# Designing a minibinder against phosphinothricin acetyltransferase

The target, phosphinothricin acetyltransferase from Melghiribacillus thermohalophilus: MIIREAQEQDFKAILNIMNFYIQNTTYTFTTEIQTMEKLTRWYHQLGSRYPFLVADLHGVIAGYAYLSPYRPKEAYQHTAELTIYLDRAYQGKGVGGKLMKAILDQAAERNFHTVISVITSDNRSSIAFHKRFGFQYAGELKEVGYKKNSWISTVYYQWMSSRNR

The starting binder, 83 residues long: NNKELIEDIKELIEVIKIQAKRYVKEGEPFADDYVEKIKKKIKEFEKELKKDPGTEELKKLFKKARKKLKKLKKKVKELKKKQ

Here is the predicted structure of the unmutated complex.
């Protein structure tokens, strides 16, 4: 398995993973399907500052992870948001752990001070996963999302870089 | 080294098994693309074995990977006939 930067040839596979979670879960508050055009634009907006990684299993994309701006104000420039999803067929096989280690190493290498994951409260496996990789609970916003006829809270998990800055 | 190559080919065999199971249940939209990528990886392993003849374990795993790819190709072909 190789963890590497995403390439445009990967975007179809990334879209399949994204759209599975958009359509079939409450683990993202996105409700409209992602398109090739929107993903391509988003990838280029992230630029070289923010890594966008894939798990490449002999040419099969098993998952992805990326960092993005936490908020648009300059004071937040050293804080990134983490997004990570696995193809469901490749869950429970160590793929997530390798993606997480790689994206957090990239966060430290690029001098991000802290990384935030915003997780829907019903996504218990993601919460447990983030805890294993050194994220700490940072708060909850109750019932801020509405999807699939349910009010859903968000929980915030925070990773602090140990690198000197 | 042979230990790293053994682990790589075991991983490839698992990927082939996962894709074959998925194609039976769901009809994977990238079926031909993934078959070609896996075929390319098997050719790469073949080249490495010619450079440094492996152990019996490595030869057995390589034969298993080729057999699994053949089964995957059949499943993809069958799914295309149904579409």
């Amino acid at each position: 398995m190789i963890i590497r930067e995403a390439q445009e040839q990967d975007f179809k596979a990334i879209l399949n993973i994204m759209n599975f979670y958009i359509q079939n879960t409450t683990y993202t508050f996105t409700t409209e399907i992602q398109t090739m055009e929107k993903l391509t634009r988003w990838y280029h907006q992230l630029g070289s500052r923010y890594p966008f990684l894939v798990a490449d299993l002999h040419g099969v994309i098993a998952g992805y992870a990326y960092l993005s701006p936490y908020r648009p104000k300059e004071a937040y420039q050293h804080t990134a948001e983490l997004t990570i999803y696995l193809d469901r067929a490749y869950q429970g096989k160590g793929v997530g752990g390798k993606l997480m280690k790689a994206i957090l190493d990239q966060a430290a290498e690029r001098n991000f001070h802290t990384v935030i994951s915003v997780i829907t409260s019903d996504n218990r496996s993601s919460i447990a996963f983030h805890k294993r990789f050194g994220f700490q609970y940072a708060g909850e916003l109750k019932e801020v999302g509405y999807k699939k006829n349910s009010w859903i809270s968000t929980v915030y998990y925070q990773w602090m870089s140990s690198r000197n800055r | 080294n042979n230990k790293e190559l053994i682990e790589d080919i075991k991983e490839l065999i698992e990927v082939i098994k996962i894709q074959a199971k998925r194609y039976v249940k769901e009809g994977e939209p990238f079926a031909d693309d993934y078959v070609e990528k896996i075929k390319k990886k098997i050719k790469e392993f073949e080249k490495e074995l010619k450079k440094d003849p492996g152990t019996e374990e490595l030869k057995k795993l390589f034969k298993k990977a080729r057999k699994k790819l053949k089964k995957l190709k059949k499943k993809v072909k069958e799914l295309k006939k149904k579409q």

The site on the target includes strand residues L57, V60 and I61, the loop residues H58 and G59 between them, and nearby M1. Target D87, R88, A89, Y90 and K93 form a loop patch, and K12, A13 and N16 a helical one. The binder presents its first two helices and their connecting loop.

All structures and outcomes here are computed predictions, and real binding may differ. Each mutant is made from, and compared with, the best design so far, called the template. Substitutions are always in the binder.

## 1. L12R, R22Y, E28N

Is the target predicted to be bound less tightly after L12R, R22Y and E28N?

Result: Yes, far less tightly, and the model cannot place the binder reliably. In the template, L12 of helix 1 rests against target H58, R22 forms a salt bridge with target D87, and loop residue E28 grazes target N16. Tyrosine cannot supply that charge pairing, and arginine may crowd H58, but the effects cannot be separated.

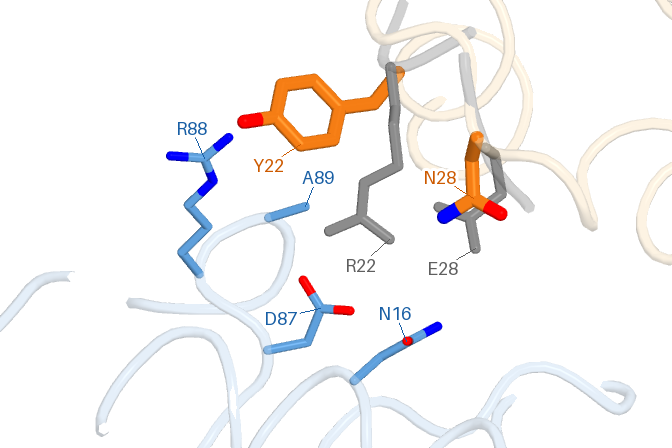
R22Y and E28N, laid onto the template's pose near target N16, D87 and R88, with old side chains gray, new ones orange and target residues blue. Here and below, any dashes link polar atoms that lie close in one sampled model; the description keeps to bonds found in a majority of the models.

## 2. V15N, Q19W, I38H

Relative to the template, would V15N, Q19W and I38H be expected to raise or lower binding?

Result: Lower it, most likely. In helix 1, V15 lies against target L57 and V60. Asparagine keeps the V60 contact and hydrogen-bonds to the target's Y90 and L57 backbone, while W19 retains glutamine's partners and H38 remains peripheral. Binder L12 loses its backbone bond to target H58, and I18 leaves target A89. The new bonds may not repay burying a polar group on a hydrophobic patch.

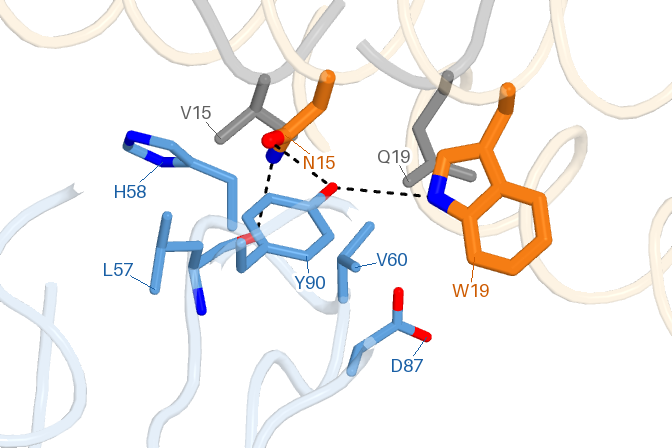
V15N and Q19W beside target L57, V60 and Y90.

## 3. R22P, F30M, Y34M

Do R22P, F30M and Y34M strengthen predicted binding?

Result: No, modelled binding gets much weaker. Proline gives up the salt bridge to target D87 and probably distorts helix 1. In the loop, F30 covers target K12, A13 and N16, whereas methionine only brushes N16. M34 still meets target V60 but lacks the hydroxyl to bond with the target's I61 backbone. Binder E26 also parts from target R88.

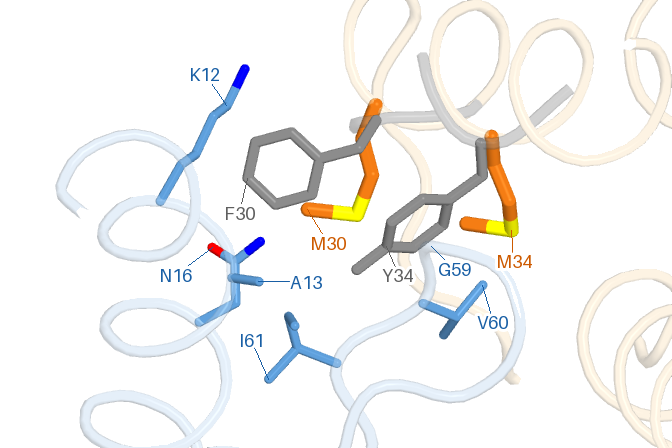
F30M and Y34M with target K12, A13, N16, V60 and I61.

## 4. L12V, E26Q, K37N

Should we expect the target to be bound less tightly after L12V, E26Q and K37N?

Result: No, about equally tightly in the prediction. V12 still touches target H58, though without the backbone hydrogen bond, and neutral Q26 drops the salt bridge to target R88. In helix 2, N37 adds a bond to the backbone of target G59. Gains and losses may cancel, and the template stays.

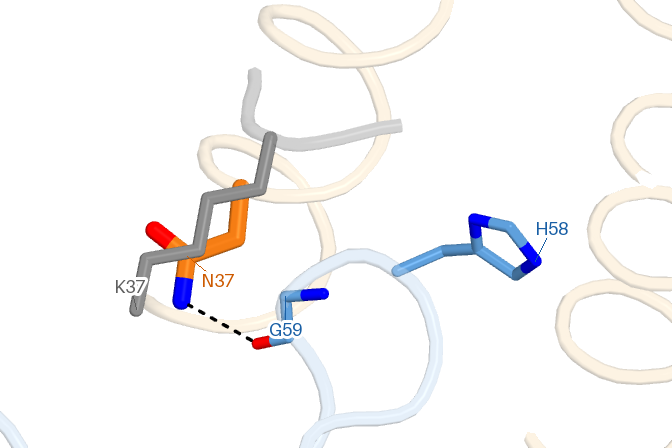
K37N beside target H58 and G59.

## 5. V15L, R22S, F30R

Would V15L, R22S and F30R be expected to raise or lower binding?

Result: Lower it sharply, most likely, with no dependable bound arrangement emerging. Leucine may overfill valine's space at target L57 and V60, and serine is probably too short to reach target D87. Arginine at 30 would bring positive charge toward target K12.

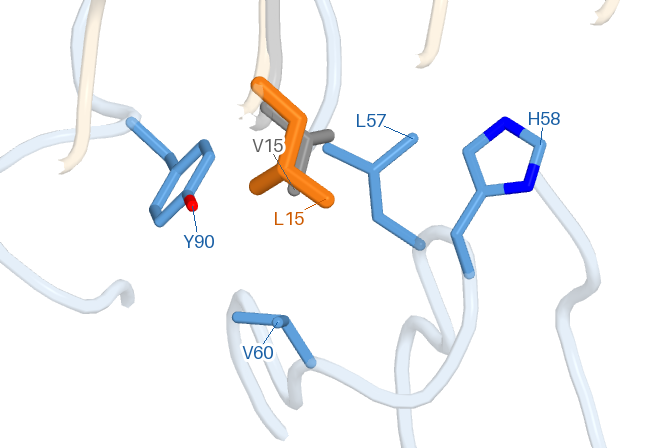
V15L near target L57, V60 and Y90.

## 6. L12V, I18F

Do L12V and I18F strengthen binding in the model?

Result: No, predicted binding gets much weaker. F18 meets the same target residues as isoleucine, A89, Y90 and K93, but binder E14 loses its salt bridge to K93 and E11 slips off target M1. Since L12V also appears in the neutral mutant 4, suspicion falls on the bulky ring, which may displace helix 1.

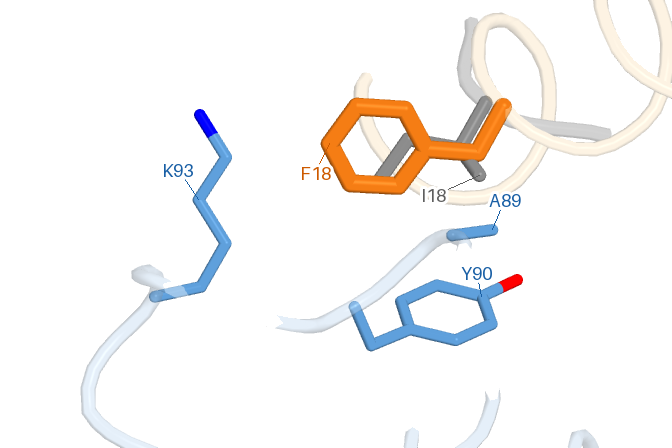
I18F against target A89, Y90 and K93.

## 7. L12T, I18F, I38M

Is the target predicted to be bound less tightly after L12T, I18F and I38M?

Result: Yes, far less tightly, and the binder's position becomes uncertain. Threonine offers target H58 less hydrophobic surface than leucine, and methionine replaces a helix 2 residue that hardly reaches the target. I18F recurs, supporting the inference that a ring fits poorly there.

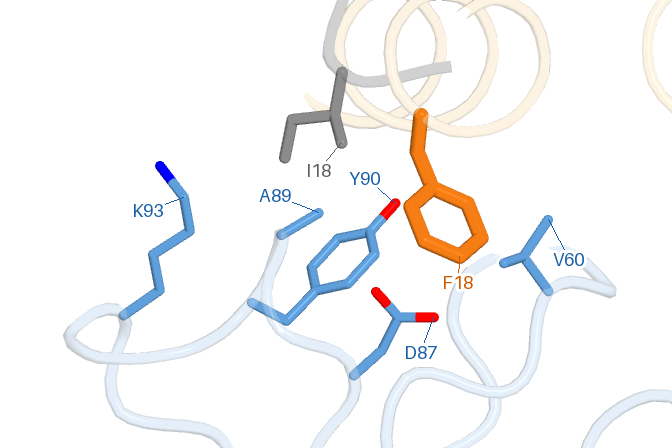
I18F near target A89, Y90 and K93.

## 8. R22Q, K41R

Would R22Q and K41R be expected to raise or lower binding?

Result: Raise it, most likely, and this mutant becomes the template. Q22 replaces the salt bridge to target D87 with a hydrogen bond, so a positive charge seems unnecessary here. In helix 2, R41 keeps lysine's contact with target H58 and adds a hydrogen bond, plausibly through its broad guanidinium group. Either substitution could account for the gain.

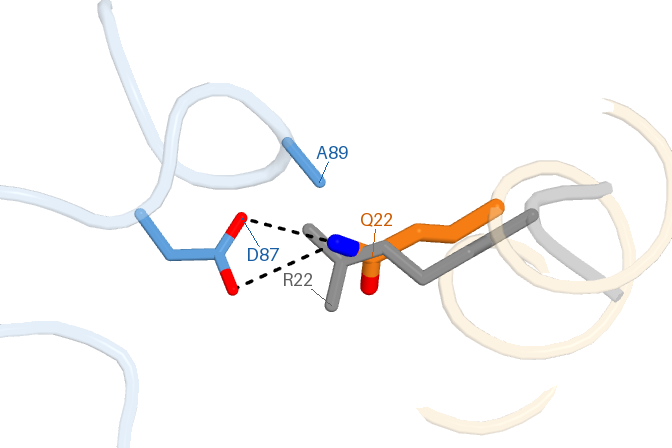
R22Q beside target D87 and A89.

## 9. D8L, F30L, I38F

Do D8L, F30L and I38F strengthen predicted binding?

Result: Yes, computed binding strengthens, and all three are carried forward. L8 keeps the backbone bond to target H58 and now also nestles against that residue. F38 settles on target V60, which isoleucine only skims, while L30 holds target K12 and A13 but releases N16. Binder K37 gains a bond to the target's G59 backbone, whereas Q22 and Y34 lose their bonds to target D87 and I61. Added hydrophobic contact may outweigh those losses.

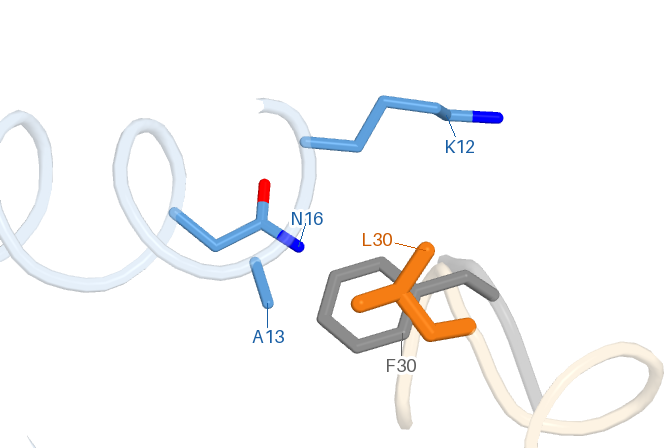
F30L beside target K12, A13 and N16.

## 10. P29A, L30Q

Should we expect the target to be bound less tightly after P29A and L30Q?

Result: Yes, less tightly in the prediction. Q30 keeps leucine's contacts and adds a hydrogen bond to target N16, but A29 loses proline's light touch on that residue, and binder E26 separates from target R88. Removing proline may loosen the loop, or position 30 may prefer a nonpolar side chain.

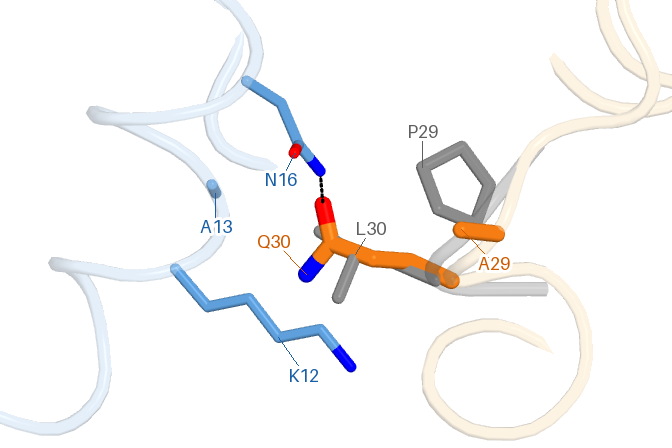
P29A and L30Q near target K12, A13 and N16.

## 11. E11V, V15L, L30W

Would E11V, V15L and L30W be expected to raise or lower binding?

Result: Lower it greatly, most likely, and the model finds no convincing complex. In helix 1, E11 hydrogen-bonds to target H58 and the M1 backbone, which valine's side chain cannot do. Leucine may again crowd target L57 and V60, and tryptophan may be too large beside target K12 and A13.

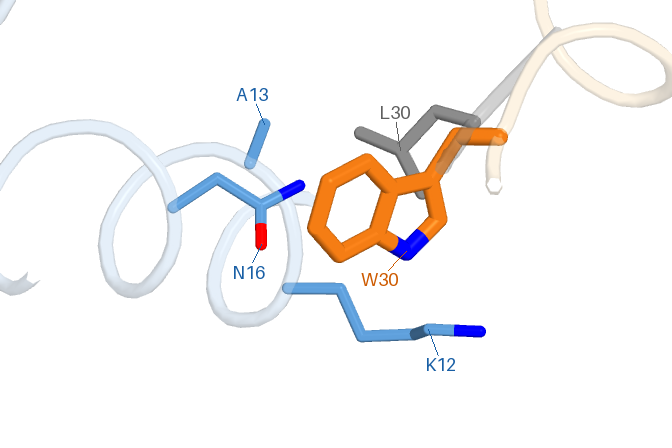
L30W, laid onto the template's pose near target K12, A13 and N16.

## 12. L8Q, L12Y, F38H

Do L8Q, L12Y and F38H strengthen binding in the model?

Result: No, predicted binding gets weaker. Q8 keeps only its backbone bond to target H58, while Y12 touches H58 but loses its own backbone bond. H38 trades contact with target V60 for a bond to the target's H58 backbone. Binder Y34 regains its bond to target I61 as K37 loses one to G59. As in mutant 2, polar bonds seem a poor exchange for hydrophobic contact.

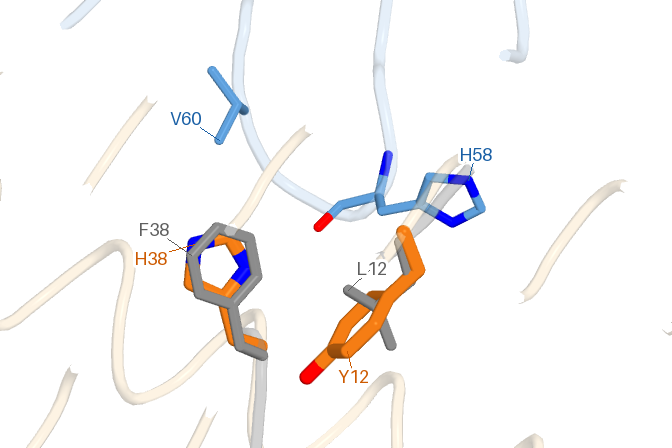
L12Y and F38H beside target H58 and V60.

## 13. Q19E, F45L, Q83I

Is the target predicted to be bound less tightly after Q19E, F45L and Q83I?

Result: Yes, far less tightly. E19 keeps glutamine's contact with target V60 and bond to Y90, but puts a negative charge close to target D87. Repulsion is the likeliest explanation, since F45 scarcely reaches target H58 in this template and position 83 makes no lasting contact before or after.

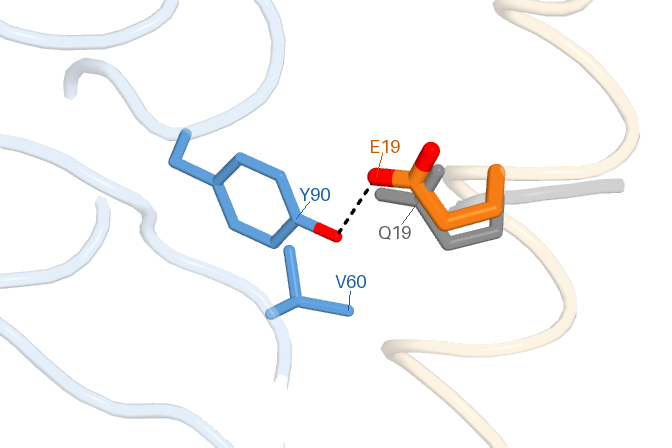
Q19E beside target V60 and Y90.

## 14. E11H, L12W, P29H

Would E11H, L12W and P29H be expected to raise or lower binding?

Result: Lower it steeply, most likely, leaving the docking unresolved. Histidine may not reproduce glutamate's bonds to target M1 and H58, and tryptophan adds considerable bulk beside H58. P29H also removes a constraint from the loop near target N16.

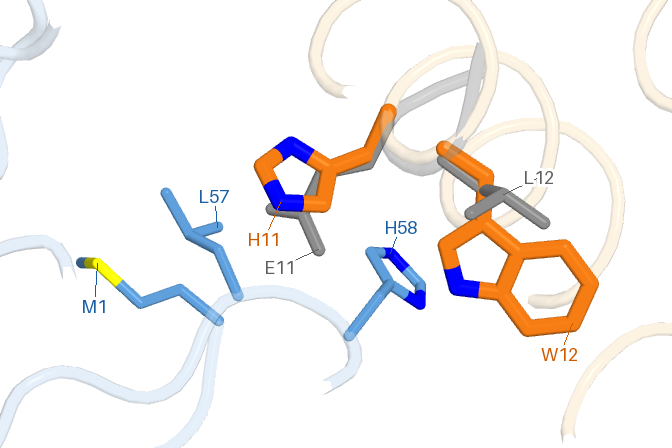
E11H and L12W, laid onto the template's pose near target M1, L57 and H58.

## 15. N2M, E28N, K75L

Do N2M, E28N and K75L strengthen predicted binding?

Result: Yes, modelled binding strengthens, giving a new template. The substituted residues' own contacts do not explain why: M2 in helix 1 and L75 in helix 3 stay off the target, and N28, like glutamate, only grazes target N16. Elsewhere, binder D33 gains a salt bridge to target K12, Q22 regains its bond to target D87, and Y34 meets target G59. The effect may be indirect, through the binder's shape.

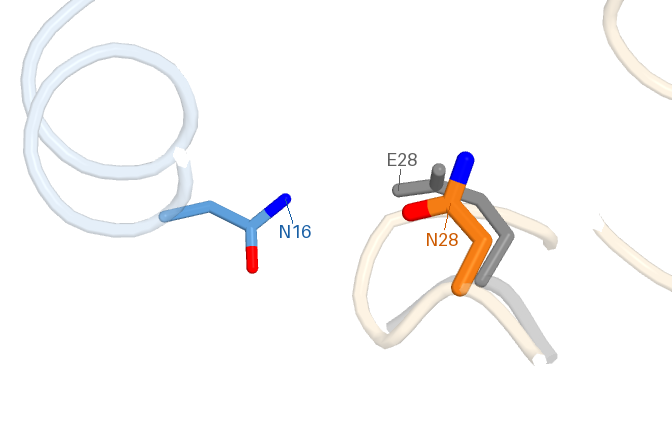
E28N near target N16.

## 16. E11R, V15A, Y34H

Should we expect the target to be bound less tightly after E11R, V15A and Y34H?

Result: Yes, far less tightly in the prediction, with no trustworthy placement. Arginine reverses the charge at a position that bonds to target M1 and H58. Alanine probably leaves a gap over target L57 and V60, and histidine may fall short of the target's I61 backbone, which tyrosine reaches.

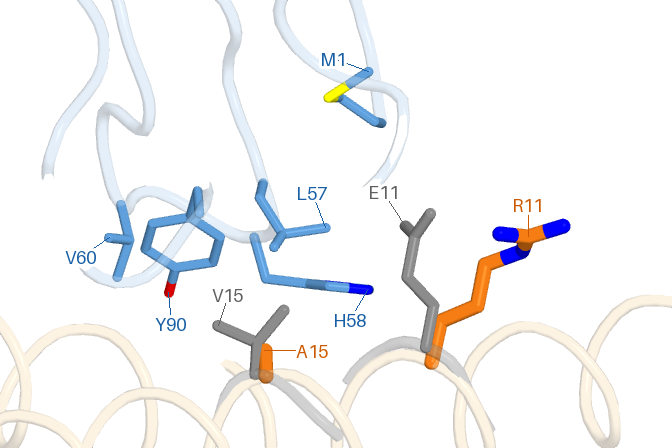
E11R and V15A near target M1, L57, H58 and V60.

## 17. N28D, L30F, F38G

Would N28D, L30F and F38G be expected to raise or lower binding?

Result: Lower it markedly, most likely. None of the new residues holds a contact, and binder Y34 shifts its bond from the target's I61 backbone to that of H58. Glycine removes the ring from target V60 and may destabilize helix 2. Phenylalanine at 30 does contact the target in the starting design, so its detachment here probably reflects the other changes.

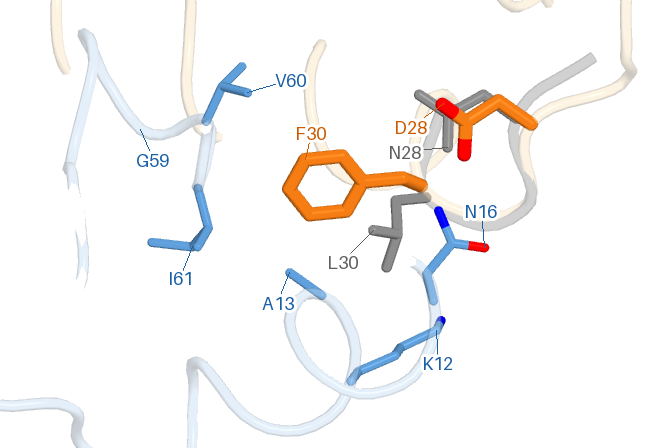
N28D and L30F near target K12, A13 and N16.

## 18. L8A, E26I, K37Y

Do L8A, E26I and K37Y strengthen binding in the model?

Result: No, predicted binding gets weaker. A8 retains only the backbone bond to target H58, and I26 cannot pair with target R88. Y37 touches target G59 without lysine's hydrogen bond, and binder Y34 loses its hold on target G59 and I61. Mutant 4 tolerates losing the R88 salt bridge, so the other losses may matter more.

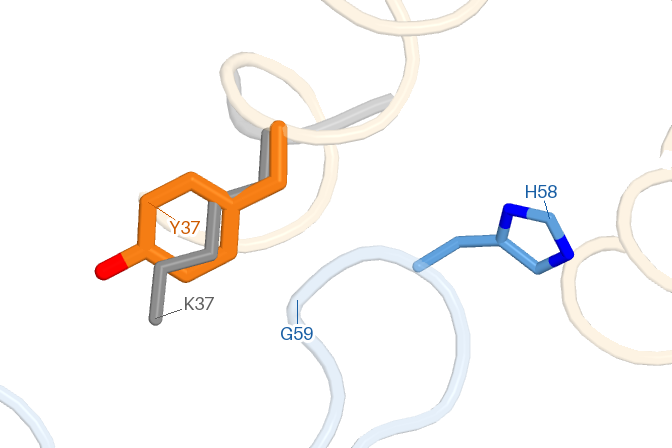
K37Y beside target H58 and G59.

## The final design and what the target wants

The best design is mutant 15: NMKELIELIKELIEVIKIQAKQYVKEGNPLADDYVEKFKKRIKEFEKELKKDPGTEELKKLFKKARKKLKKLKKLVKELKKKQ

It carries N2M, D8L, R22Q, E28N, F30L, I38F, K41R and K75L. It is predicted to bind far better than the start, with a confidently modelled interface.

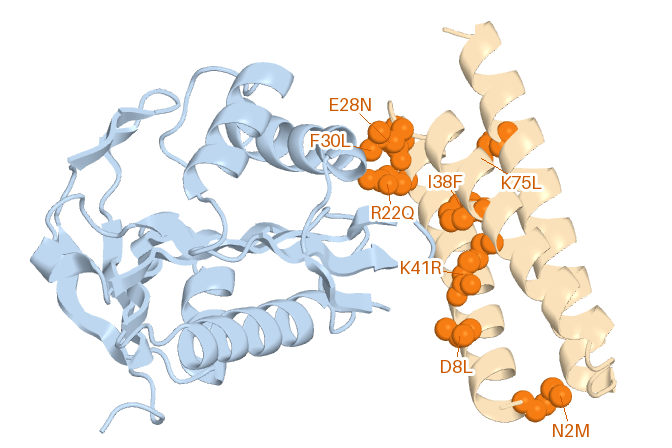
The final complex, with the target pale blue, the binder pale orange and side chains that differ from the start as orange spheres.

Because substitutions come in groups, preferences at single positions are inferences. The predictions favor surrounding target H58 with the binder's hydrophobic L8 and L12 and hydrogen-bonding E11 and R41. They favor covering target V60 with compact V15 and aromatic Y34 and F38, while binder Y34 and K37 bond to the target backbone.

At the target's D87 to K93 loop, they favor binder I18 and neutral, polar Q19 and Q22, with E26 offering a seemingly optional salt bridge. At the target's helical patch, they favor binder P29 and L30, with acidic D33 facing target K12.

The predictions argue against replacing E11 or V15, putting a ring at 18, placing an acid at 19 near target D87, or trading hydrophobic contact at 8 and 38 for small or polar side chains.